Substitutions in an antibody Fv against Congerin-1

The starting design was an antibody Fv modelled against Congerin-1, a conger eel galectin. All structures and effects on binding here came from computation, not from experiment.

Target: SGGLQVKNFDFTVGKFLTVGGFINNSPQRFSVNVGESMNSLSLHLDHRFNYGADQNTIVMNSTLKGDNGWETEQRSTNFTLSAGQYFEITLSYDINKFYIDILDGPNLEFPNRYSKEFLPFLSLAGDARLTLVKE

Starting Fv: VH: QVQLQQPGAELVKPGASVKLSCKASGYTIFRNFTHWVKQRPGRGLEWIGRIYEEVDLTKYNEKFKSKATLTVDKPSSTAYMQLSSLTSEDSAVYYCARYPSLIRIAESYWGQGTTVTVSS VL: QAVVTQESALTTSPGETVTLTCRSSTGAVTDGNFVNWVQEKPDHLFTGLIGGTSYRNPGVPARFSGSLIGNKAALTITGAQTEDEAIYFCALRYGAHLVFGGGTKLTVL

The predicted pose of the binder on its target:
């Protein structure tokens, strides 16, 4: 629900991408995703408020084969997002890592597993509404 | 380089309100947070709150939530803090400070402070 | 609520290396606390020195450096000068909130 996709986005190594918006009032999860396509994500950044066994957990992963190709997750419990509140996330990356800045929250890193230098695809999925995209 | 201009002094009466200004010059392409800080002799520095200019998003120290109101005028790049129901405890120097950079490039710039004196 | 603790006073001499520390009551200081160091000189002159743990403001002399050491934030002055005599505050971010330490008065004799 609330899914938004942007294609032909110019997110290259050394640039910043900021997304922001509002979290739904009773969220289970929402994710911010960057990659080459919906099935080829170099960063899946998933904020889980209450999803399965996860509560207030950030789960990061990547895939080259959509839902059939998820790699090994990395997780953080330093969770500062709240239902109904404004959120803002700034992403950048180099050949080795993604750098994730969460407004009023943690700074996280995630490996650039596929060593991509150009990521034209952006999506938001789940229980948030996007109101800001800024390169 | 970012510069923050504050008026030097305000003399006000108990029970009144005062609106302090903080005019920024210099430009950054990223987040423009204006923080407000209170300093009294022997009491160190107290963070009052901050406003994120781009979206008018405020956060307050709970101690000051009923005392201070933060606003911004984007066309003039001027942040404001209104202090209400003034008492002698509000006599202090009030600073604005700006953080125009992101997480890995974090810089701060301070105004020279406004001395507020609440007549006793 | 979080308490941020600094040495109340330190004395050094010109040319010496001195390290000021900043401790959090909630645990180890990390990059997530967005450590800021500011210098206060007479007549309420505040100058930002270090942000984001280690990023020096433009124009700040290279003798000032920031780091994390042993669960604390640290400001190191390598080769202290007489004009470095001042009060130094650290500020730690907890979510959206800042908490300042009590300040360290540095005397350079």
């Amino acid at each position: 629900s609330g899914g938004l996709q942007v294609k032909n986005f110019d997110f290259t190594v050394g640039k910043f991408l900021t997304v922001g918006g509002f979290i739904n009032n009773s969220p289970q999860r929402f994710s911010v995703n960057v990659g080459e396509s919906m099935n080829s994500l170099s960063l899946h950044l998933d904020h889980r408020f209450n999803y399965g066994a996860d509560q207030n957990t950030i789960v990061m992963n990547s895939t080259l084969k959509g839902d059939n190709g998820w790699e090994t997750e990395q997780r953080s419990t330093n969770f500062t997002l709240s239902a109904g509140q404004y959120f803002e996330i700034t992403l950048s990356y180099d050949i080795n890592k993604f750098y994730i800045d969460i407004l009023d929250g943690p700074n996280l890193e995630f490996p650039n597993r596929y060593s991509k230098e150009f990521l034209p695809f952006l999506s938001l999925a789940g229980d948030a509404r996007l109101t800001l995209v800024k390169e | 380089q970012v510069q923050l201009q504050q008026p030097g002094a305000e003399l006000v009466k108990p029970g009144a309100s005062v609106k302090l200004s903080c005019k920024a010059s210099g430009y950054t392409i990223f987040r423009n947070f204006t923080h407000w800080v209170k300093q009294r002799p022997g009491r160190g520095l107290e963070w009052i709150g901050r406003i994120y200019e781009e979206v008018d998003l405020t956060k307050y120290n709970e101690k000051f939530k009923s005392k201070a109101t933060l606003t911004v005028d984007k066309p003039s790049s001027t942040a404001y803090m209104q202090l209400s129901s003034l008492t002698s405890e509000d006599s202090a120097v009030y600073y604005c400070a700006r953080y125009p950079s992101l997480i890995r490039i974090a810089e701060s710039y301070w105004g020279q402070g406004t001395t507020v004196t609440v007549s006793s | 609520q979080a308490v941020v603790t600094q040495e109340s006073a330190l004395t050094t001499s010109p040319g010496e290396t001195v390290t000021l520390t900043c401790r959090s009551s909630t645990g180890a200081v990390t990059d997530g606390n967005f450590v800021n160091w500011v210098q206060e000189k007479p007549d309420h002159l505040f100058t930002g020195l270090i942000g984001g743990t280690s990023y020096r403001n433009p124009g700040v002399p290279a003798r000032f450096s920031g780091s994390l050491i042993g669960n604390k934030a640290a400001l190191t002055i390598t080769g202290a000068q007489t004009e470095d005599e001042a009060i130094y505050f650290c500020a730690l971010r907890y979510g959206a909130h800042l908490v300042f330490g009590g300040g360290t008065k540095l005397t350079v004799l």

HC and LC mark the binder's heavy and light chains, each numbered sequentially, and unprefixed residues belong to the target.

The Fv sat across several target strands and the loop carrying Leu103 and Asp104. HC Arg31, HC Phe33 and HC Tyr52 gathered around Leu103. HC Arg31 formed salt bridges with Glu88 and Asp101, and HC Arg50 paired with Asp104. HC Val55 and HC Leu57 rested on Tyr86, while CDR-H3 reached over Phe16, Thr90, Tyr99, Asp101 and Asn107.

1. For binding to the target, HC I29K was predicted to be beneficial. The isoleucine's backbone had hydrogen-bonded to Lys134, whereas the new lysine only grazed that residue, and HC Leu102 came off Phe16. These contacts did not explain the gain. This design became the parent sequence.

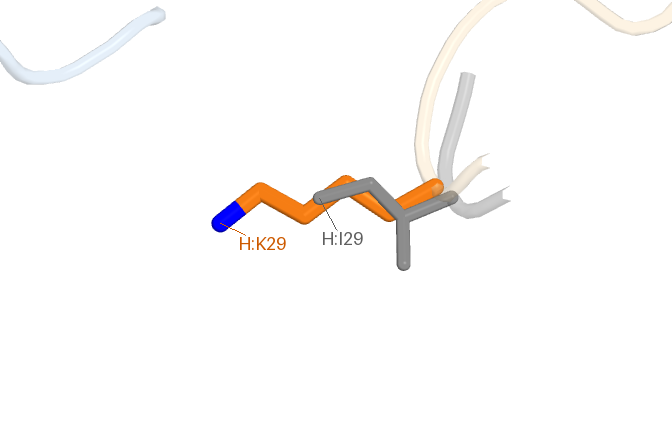
HC I29K, with the old side chain gray and the new one orange; target residues, blue in other close-ups, are too distant to appear. Throughout, dashed lines are the polar contacts of just the one model drawn; only those that persist from model to model count as bonds in the text.

2. Honestly, the HC F33Y/HC Y52F/LC F34K mutant looked like a step backward in predicted binding. HC Tyr33 stayed on Leu103 and added hydrogen bonds to Asp104. LC Lys34 replaced packing against Asn107 with hydrogen bonds to it and the Gly105 backbone. However, HC Phe52 lacked the hydroxyl that had bonded to Glu88, and HC Arg31 left Asp101 and Leu103 for Glu88. Those losses may have outweighed the new bonds.

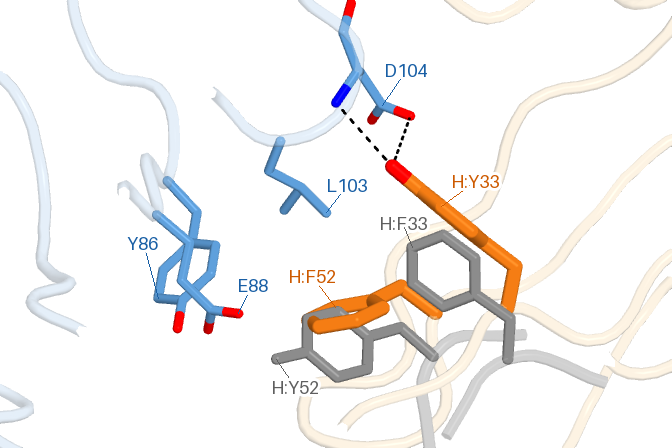
HC Y52F/HC F33Y with Tyr86, Glu88, Leu103 and Asp104.

3. Modelling of HC R104F against the target placed it far below the parent sequence. The arginine had lain against Tyr99, but the phenylalanine merely brushed Asn107, and HC Ile105 lost Phe16. In these surroundings, the rigid ring apparently failed to settle where the flexible arginine had.

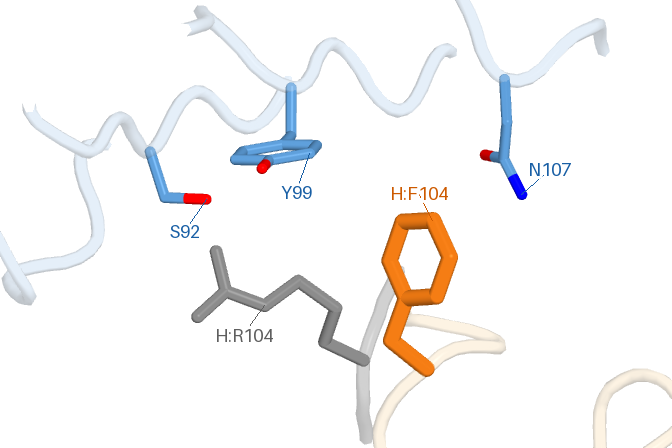
HC R104F with Ser92, Tyr99 and Asn107.

4. With HC Y52N/HC L102M/LC R93K in place, the binder was predicted to underperform the parent sequence badly. HC Asn52 gave up the Glu88 hydrogen bond and close packing on Leu103. HC Met102 kept little of the leucine's contact with Thr90 and Asp101, and LC Lys93 lost the arginine's bond to the Gly105 backbone. HC Arg31 also released Asp101 and Leu103, so the losses spanned several loops.

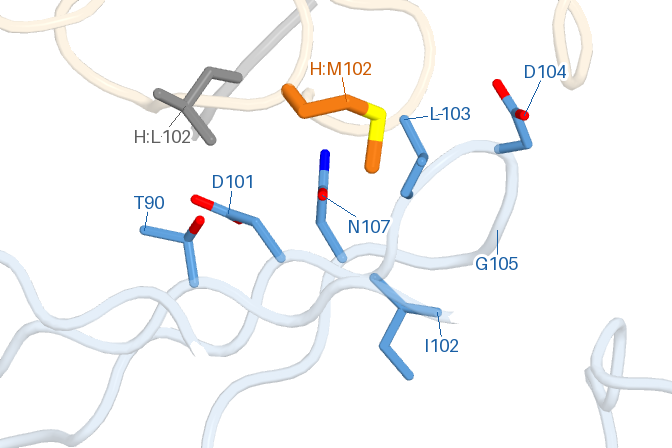
HC L102M with nearby target residues including Thr90, Asp101 and Leu103.

5. Next came HC R31H/HC I103F/LC D31H, which worsened computed binding. Neither histidine held a stable contact, so the HC Arg31 bridge to Asp101 disappeared. HC Ile103 had fitted against Tyr99, Ile100, Asp101 and Asn107, while the bulkier phenylalanine packed only against Asn107, its backbone bonding to Asp101. This design alone could not apportion the blame.

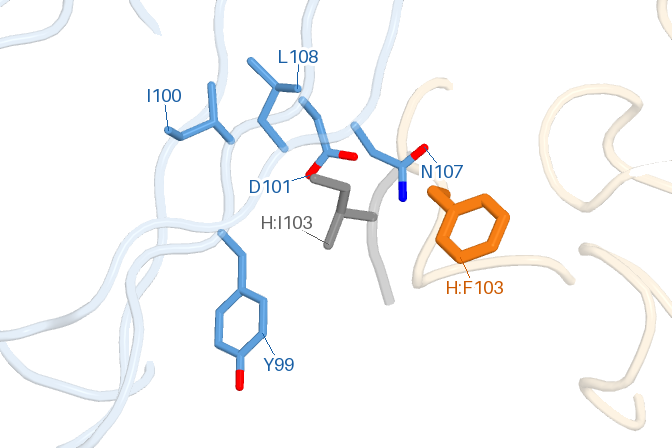
HC I103F with Tyr99, Ile100, Asp101, Asn107 and Leu108.

6. For modelled binding, HC F33N/HC L102N/LC G95H was strongly detrimental. HC Asn33 scarcely reached Leu103, which the phenyl ring had covered. HC Asn102 traded packing on Thr90 and Asp101 for Phe16 contact and a backbone bond to Asp101, and LC His95 found Thr80. The new contacts probably could not repay the removal of two hydrophobic side chains.

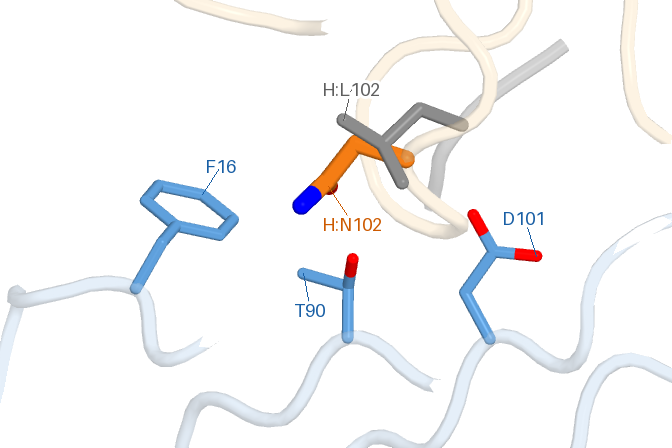
HC L102N with Phe16, Thr90 and Asp101.

7. The HC Y52N mutant looked like a big step backward in the predictions. Tyrosine had supplied both a ring against Leu103 and Glu88 and a hydrogen bond to Glu88. Asparagine was plausibly too short for both jobs, but the mutant could not be placed reliably on the target, so its contacts remained unknown.

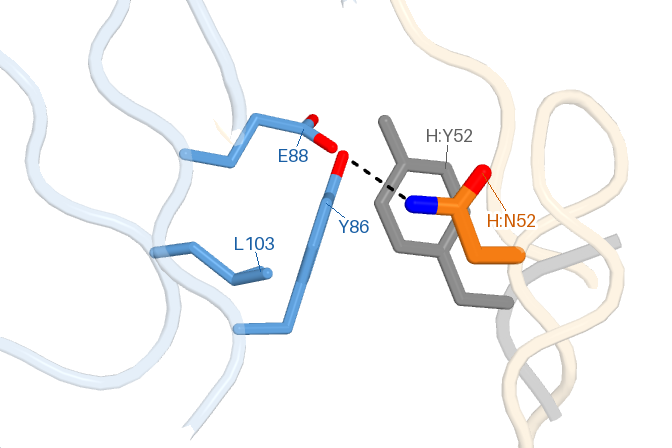
HC Y52N with Tyr86, Glu88 and Leu103.

8. Computation put HC F33S far below the parent sequence. Serine made no lasting contact where phenylalanine had pressed on Leu103, and HC Arg31 lost both Asp101 and Leu103. This suggested that the ring buried the leucine while also helping to position the nearby arginine.

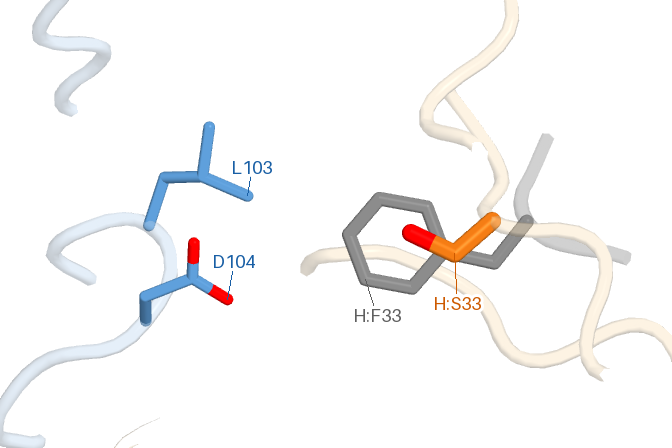
HC F33S with Leu103 and Asp104.

9. With HC L102M in place, the binder appeared to match the parent sequence in predicted binding. Methionine kept the packing on Thr90 but not Asp101, while HC Arg104 gained a hydrogen bond to Ser92 and LC Arg93 settled against Asp104. This hydrophobic exchange was therefore unlikely to have driven the drop in design 4. It was not carried forward.

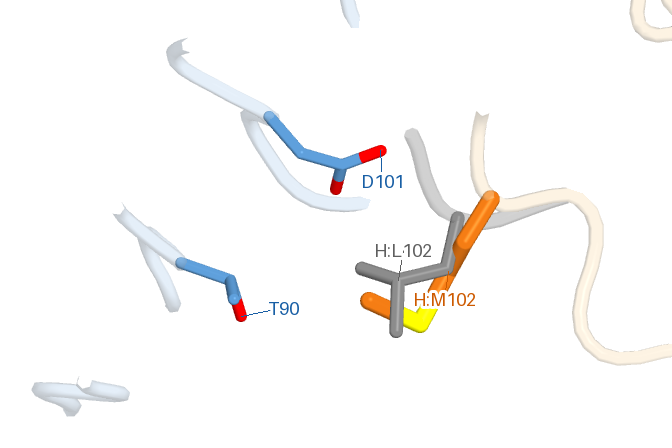
HC L102M with Thr90 and Asp101.

10. Then came HC F30G/HC I105R/LC F34R, which weakened modelled binding. LC Arg34 replaced packing on Asn107 with a hydrogen bond to it and a salt bridge to Asp101. Both HC substitutions, though, removed hydrophobic side chains from Phe16, and HC Ile103 left Asn107 while picking up Phe16 and Thr90. The lost packing may have cost more than the bridge returned.

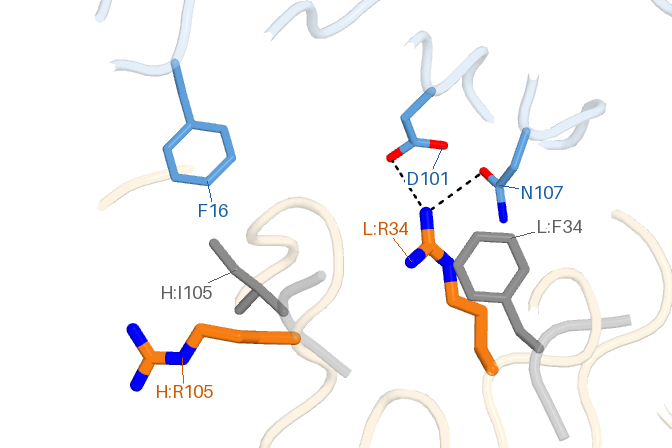
LC F34R/HC I105R with Phe16, Asp101 and Asn107.

11. For binding to the target, HC E54T was computed to be detrimental. The glutamate had only skimmed Lys134, and threonine had no consistent partner. Direct contacts explained little, although longer-range attraction between the acid and the lysine may have been lost.

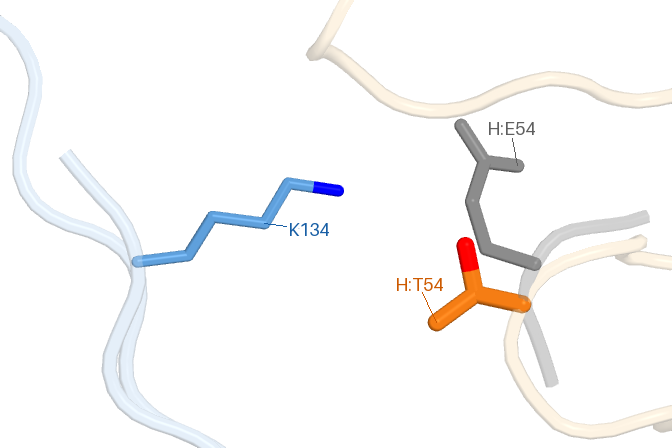
HC E54T with Lys134.

12. Frankly, the HC R31N/HC I105M/LC R93H mutant looked like a setback for predicted affinity. HC Asn31 hydrogen-bonded to Lys134 instead of bridging to Asp101, LC His93 lost the Gly105 backbone bond, and HC Met105 stayed on Phe16. The Fv also shifted, gaining contacts at Phe16 and Ser92 and shedding others at Tyr99, Asp104 and Asn107, so no single cause stood out.

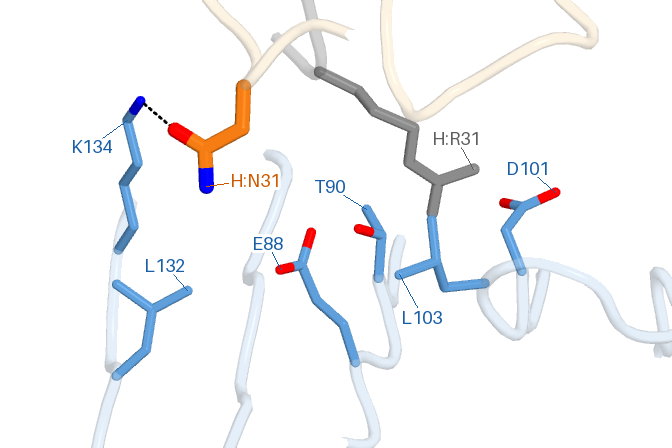
HC R31N with nearby target residues including Glu88, Asp101, Leu103 and Lys134.

13. Modelling placed HC K29E about level with the parent sequence. Glutamate restored the backbone hydrogen bond to Lys134, which the lysine had only grazed. Since reversing the charge mattered so little, positive charge probably did not explain design 1. The parent sequence kept HC Lys29.

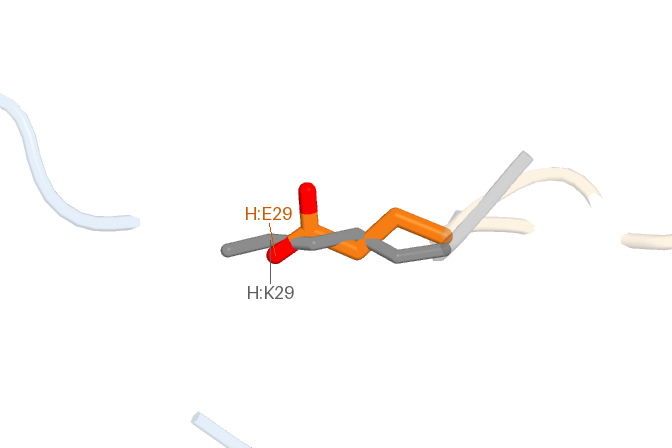
HC K29E, with no target residue near enough to draw.

14. With HC R31H alone, the binder was expected to underperform the parent sequence. Histidine, shorter and mostly uncharged at neutral pH, kept neither the Asp101 bridge nor the Leu103 packing. HC Leu102 regained Phe16, apparently without compensating. This substitution could thus have contributed to the decline in design 5.

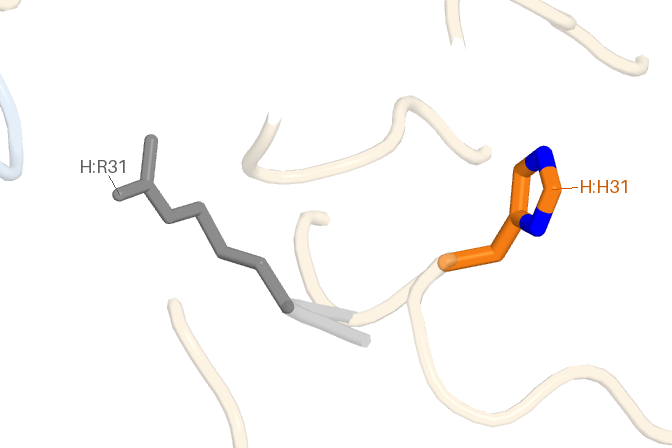
HC R31H, with the old binder laid onto the new pose and no target residue near enough to draw.

15. Another single substitution was HC F33G, which sharply worsened predicted binding. As with serine, the contact with Leu103 vanished and HC Arg31 slipped from Asp101 and Leu103, here leaning on Glu88 instead. Every design that removed this aromatic ring fell a long way, pointing to a need for its bulk.

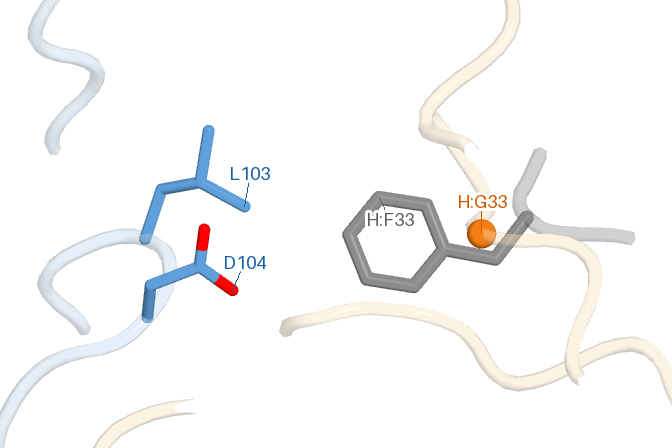
HC F33G with Leu103 and Asp104.

16. For predicted binding, HC R104F/LC G32S/LC F34K was beneficial. HC Phe104 kept the arginine's contact with Tyr99 and added Phe16. LC Ser32, where glycine had hardly met the target, lay against Pro106 and hydrogen-bonded to the Asn107 backbone. LC Lys34 exchanged packing on Asn107 for a hydrogen bond to it and a salt bridge to Asp101. HC R104F had fared very poorly alone, and LC F34K had appeared in a losing combination, so the gain could be credited only to the set. Perhaps the new LC contacts helped seat the ring. All three were kept.

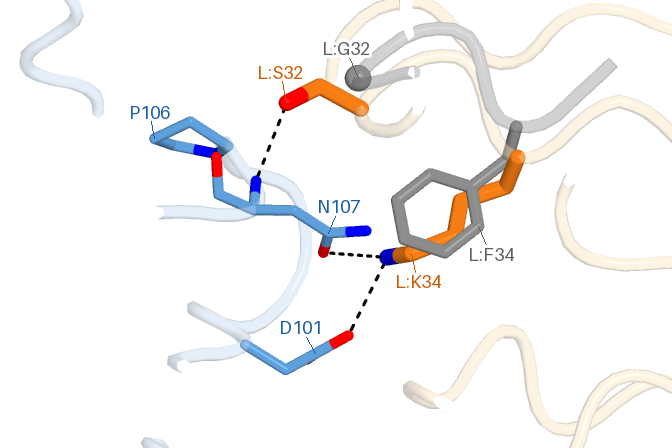
LC F34K/LC G32S with Asp101, Pro106 and Asn107.

Design 16 was the best overall, carrying HC I29K/HC R104F/LC G32S/LC F34K. Its predicted binding was far better than the starting design's, with moderate confidence in the modelled interface.

Final Fv: VH: QVQLQQPGAELVKPGASVKLSCKASGYTKFRNFTHWVKQRPGRGLEWIGRIYEEVDLTKYNEKFKSKATLTVDKPSSTAYMQLSSLTSEDSAVYYCARYPSLIFIAESYWGQGTTVTVSS VL: QAVVTQESALTTSPGETVTLTCRSSTGAVTDSNKVNWVQEKPDHLFTGLIGGTSYRNPGVPARFSGSLIGNKAALTITGAQTEDEAIYFCALRYGAHLVFGGGTKLTVL

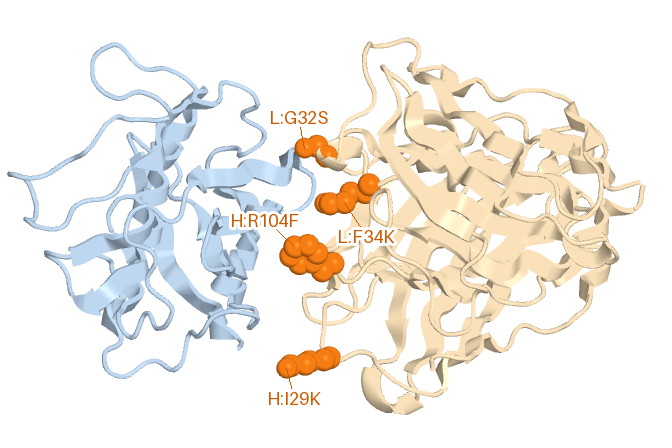
The whole final complex, with the target pale blue, the binder pale orange and side chains that differ from the start as orange spheres.

Overall, the predictions favored aromatic cover for Leu103, with phenylalanine at HC 33 and, at HC 52, a tyrosine that also bonded to Glu88. They favored long, positive side chains facing the target's acids, most clearly HC Arg31 at Asp101. HC Arg50 on Asp104 and the HC Val55 and HC Leu57 pair on Tyr86 persisted but were never varied.

The best model also placed hydrophobic side chains at HC 30 and HC 102 to 105 across Phe16, Thr90 and Tyr99, while LC Ser32, LC Lys34 and LC Arg93 hydrogen-bonded along Gly105 to Asn107. That evidence came mostly from combinations. HC 29 accepted either charge, and HC 102 tolerated methionine. The predictions argued against small side chains at HC 33 or HC 52, histidine at HC 31, threonine in place of HC Glu54, and phenylalanine at HC 104 without the accompanying LC substitutions.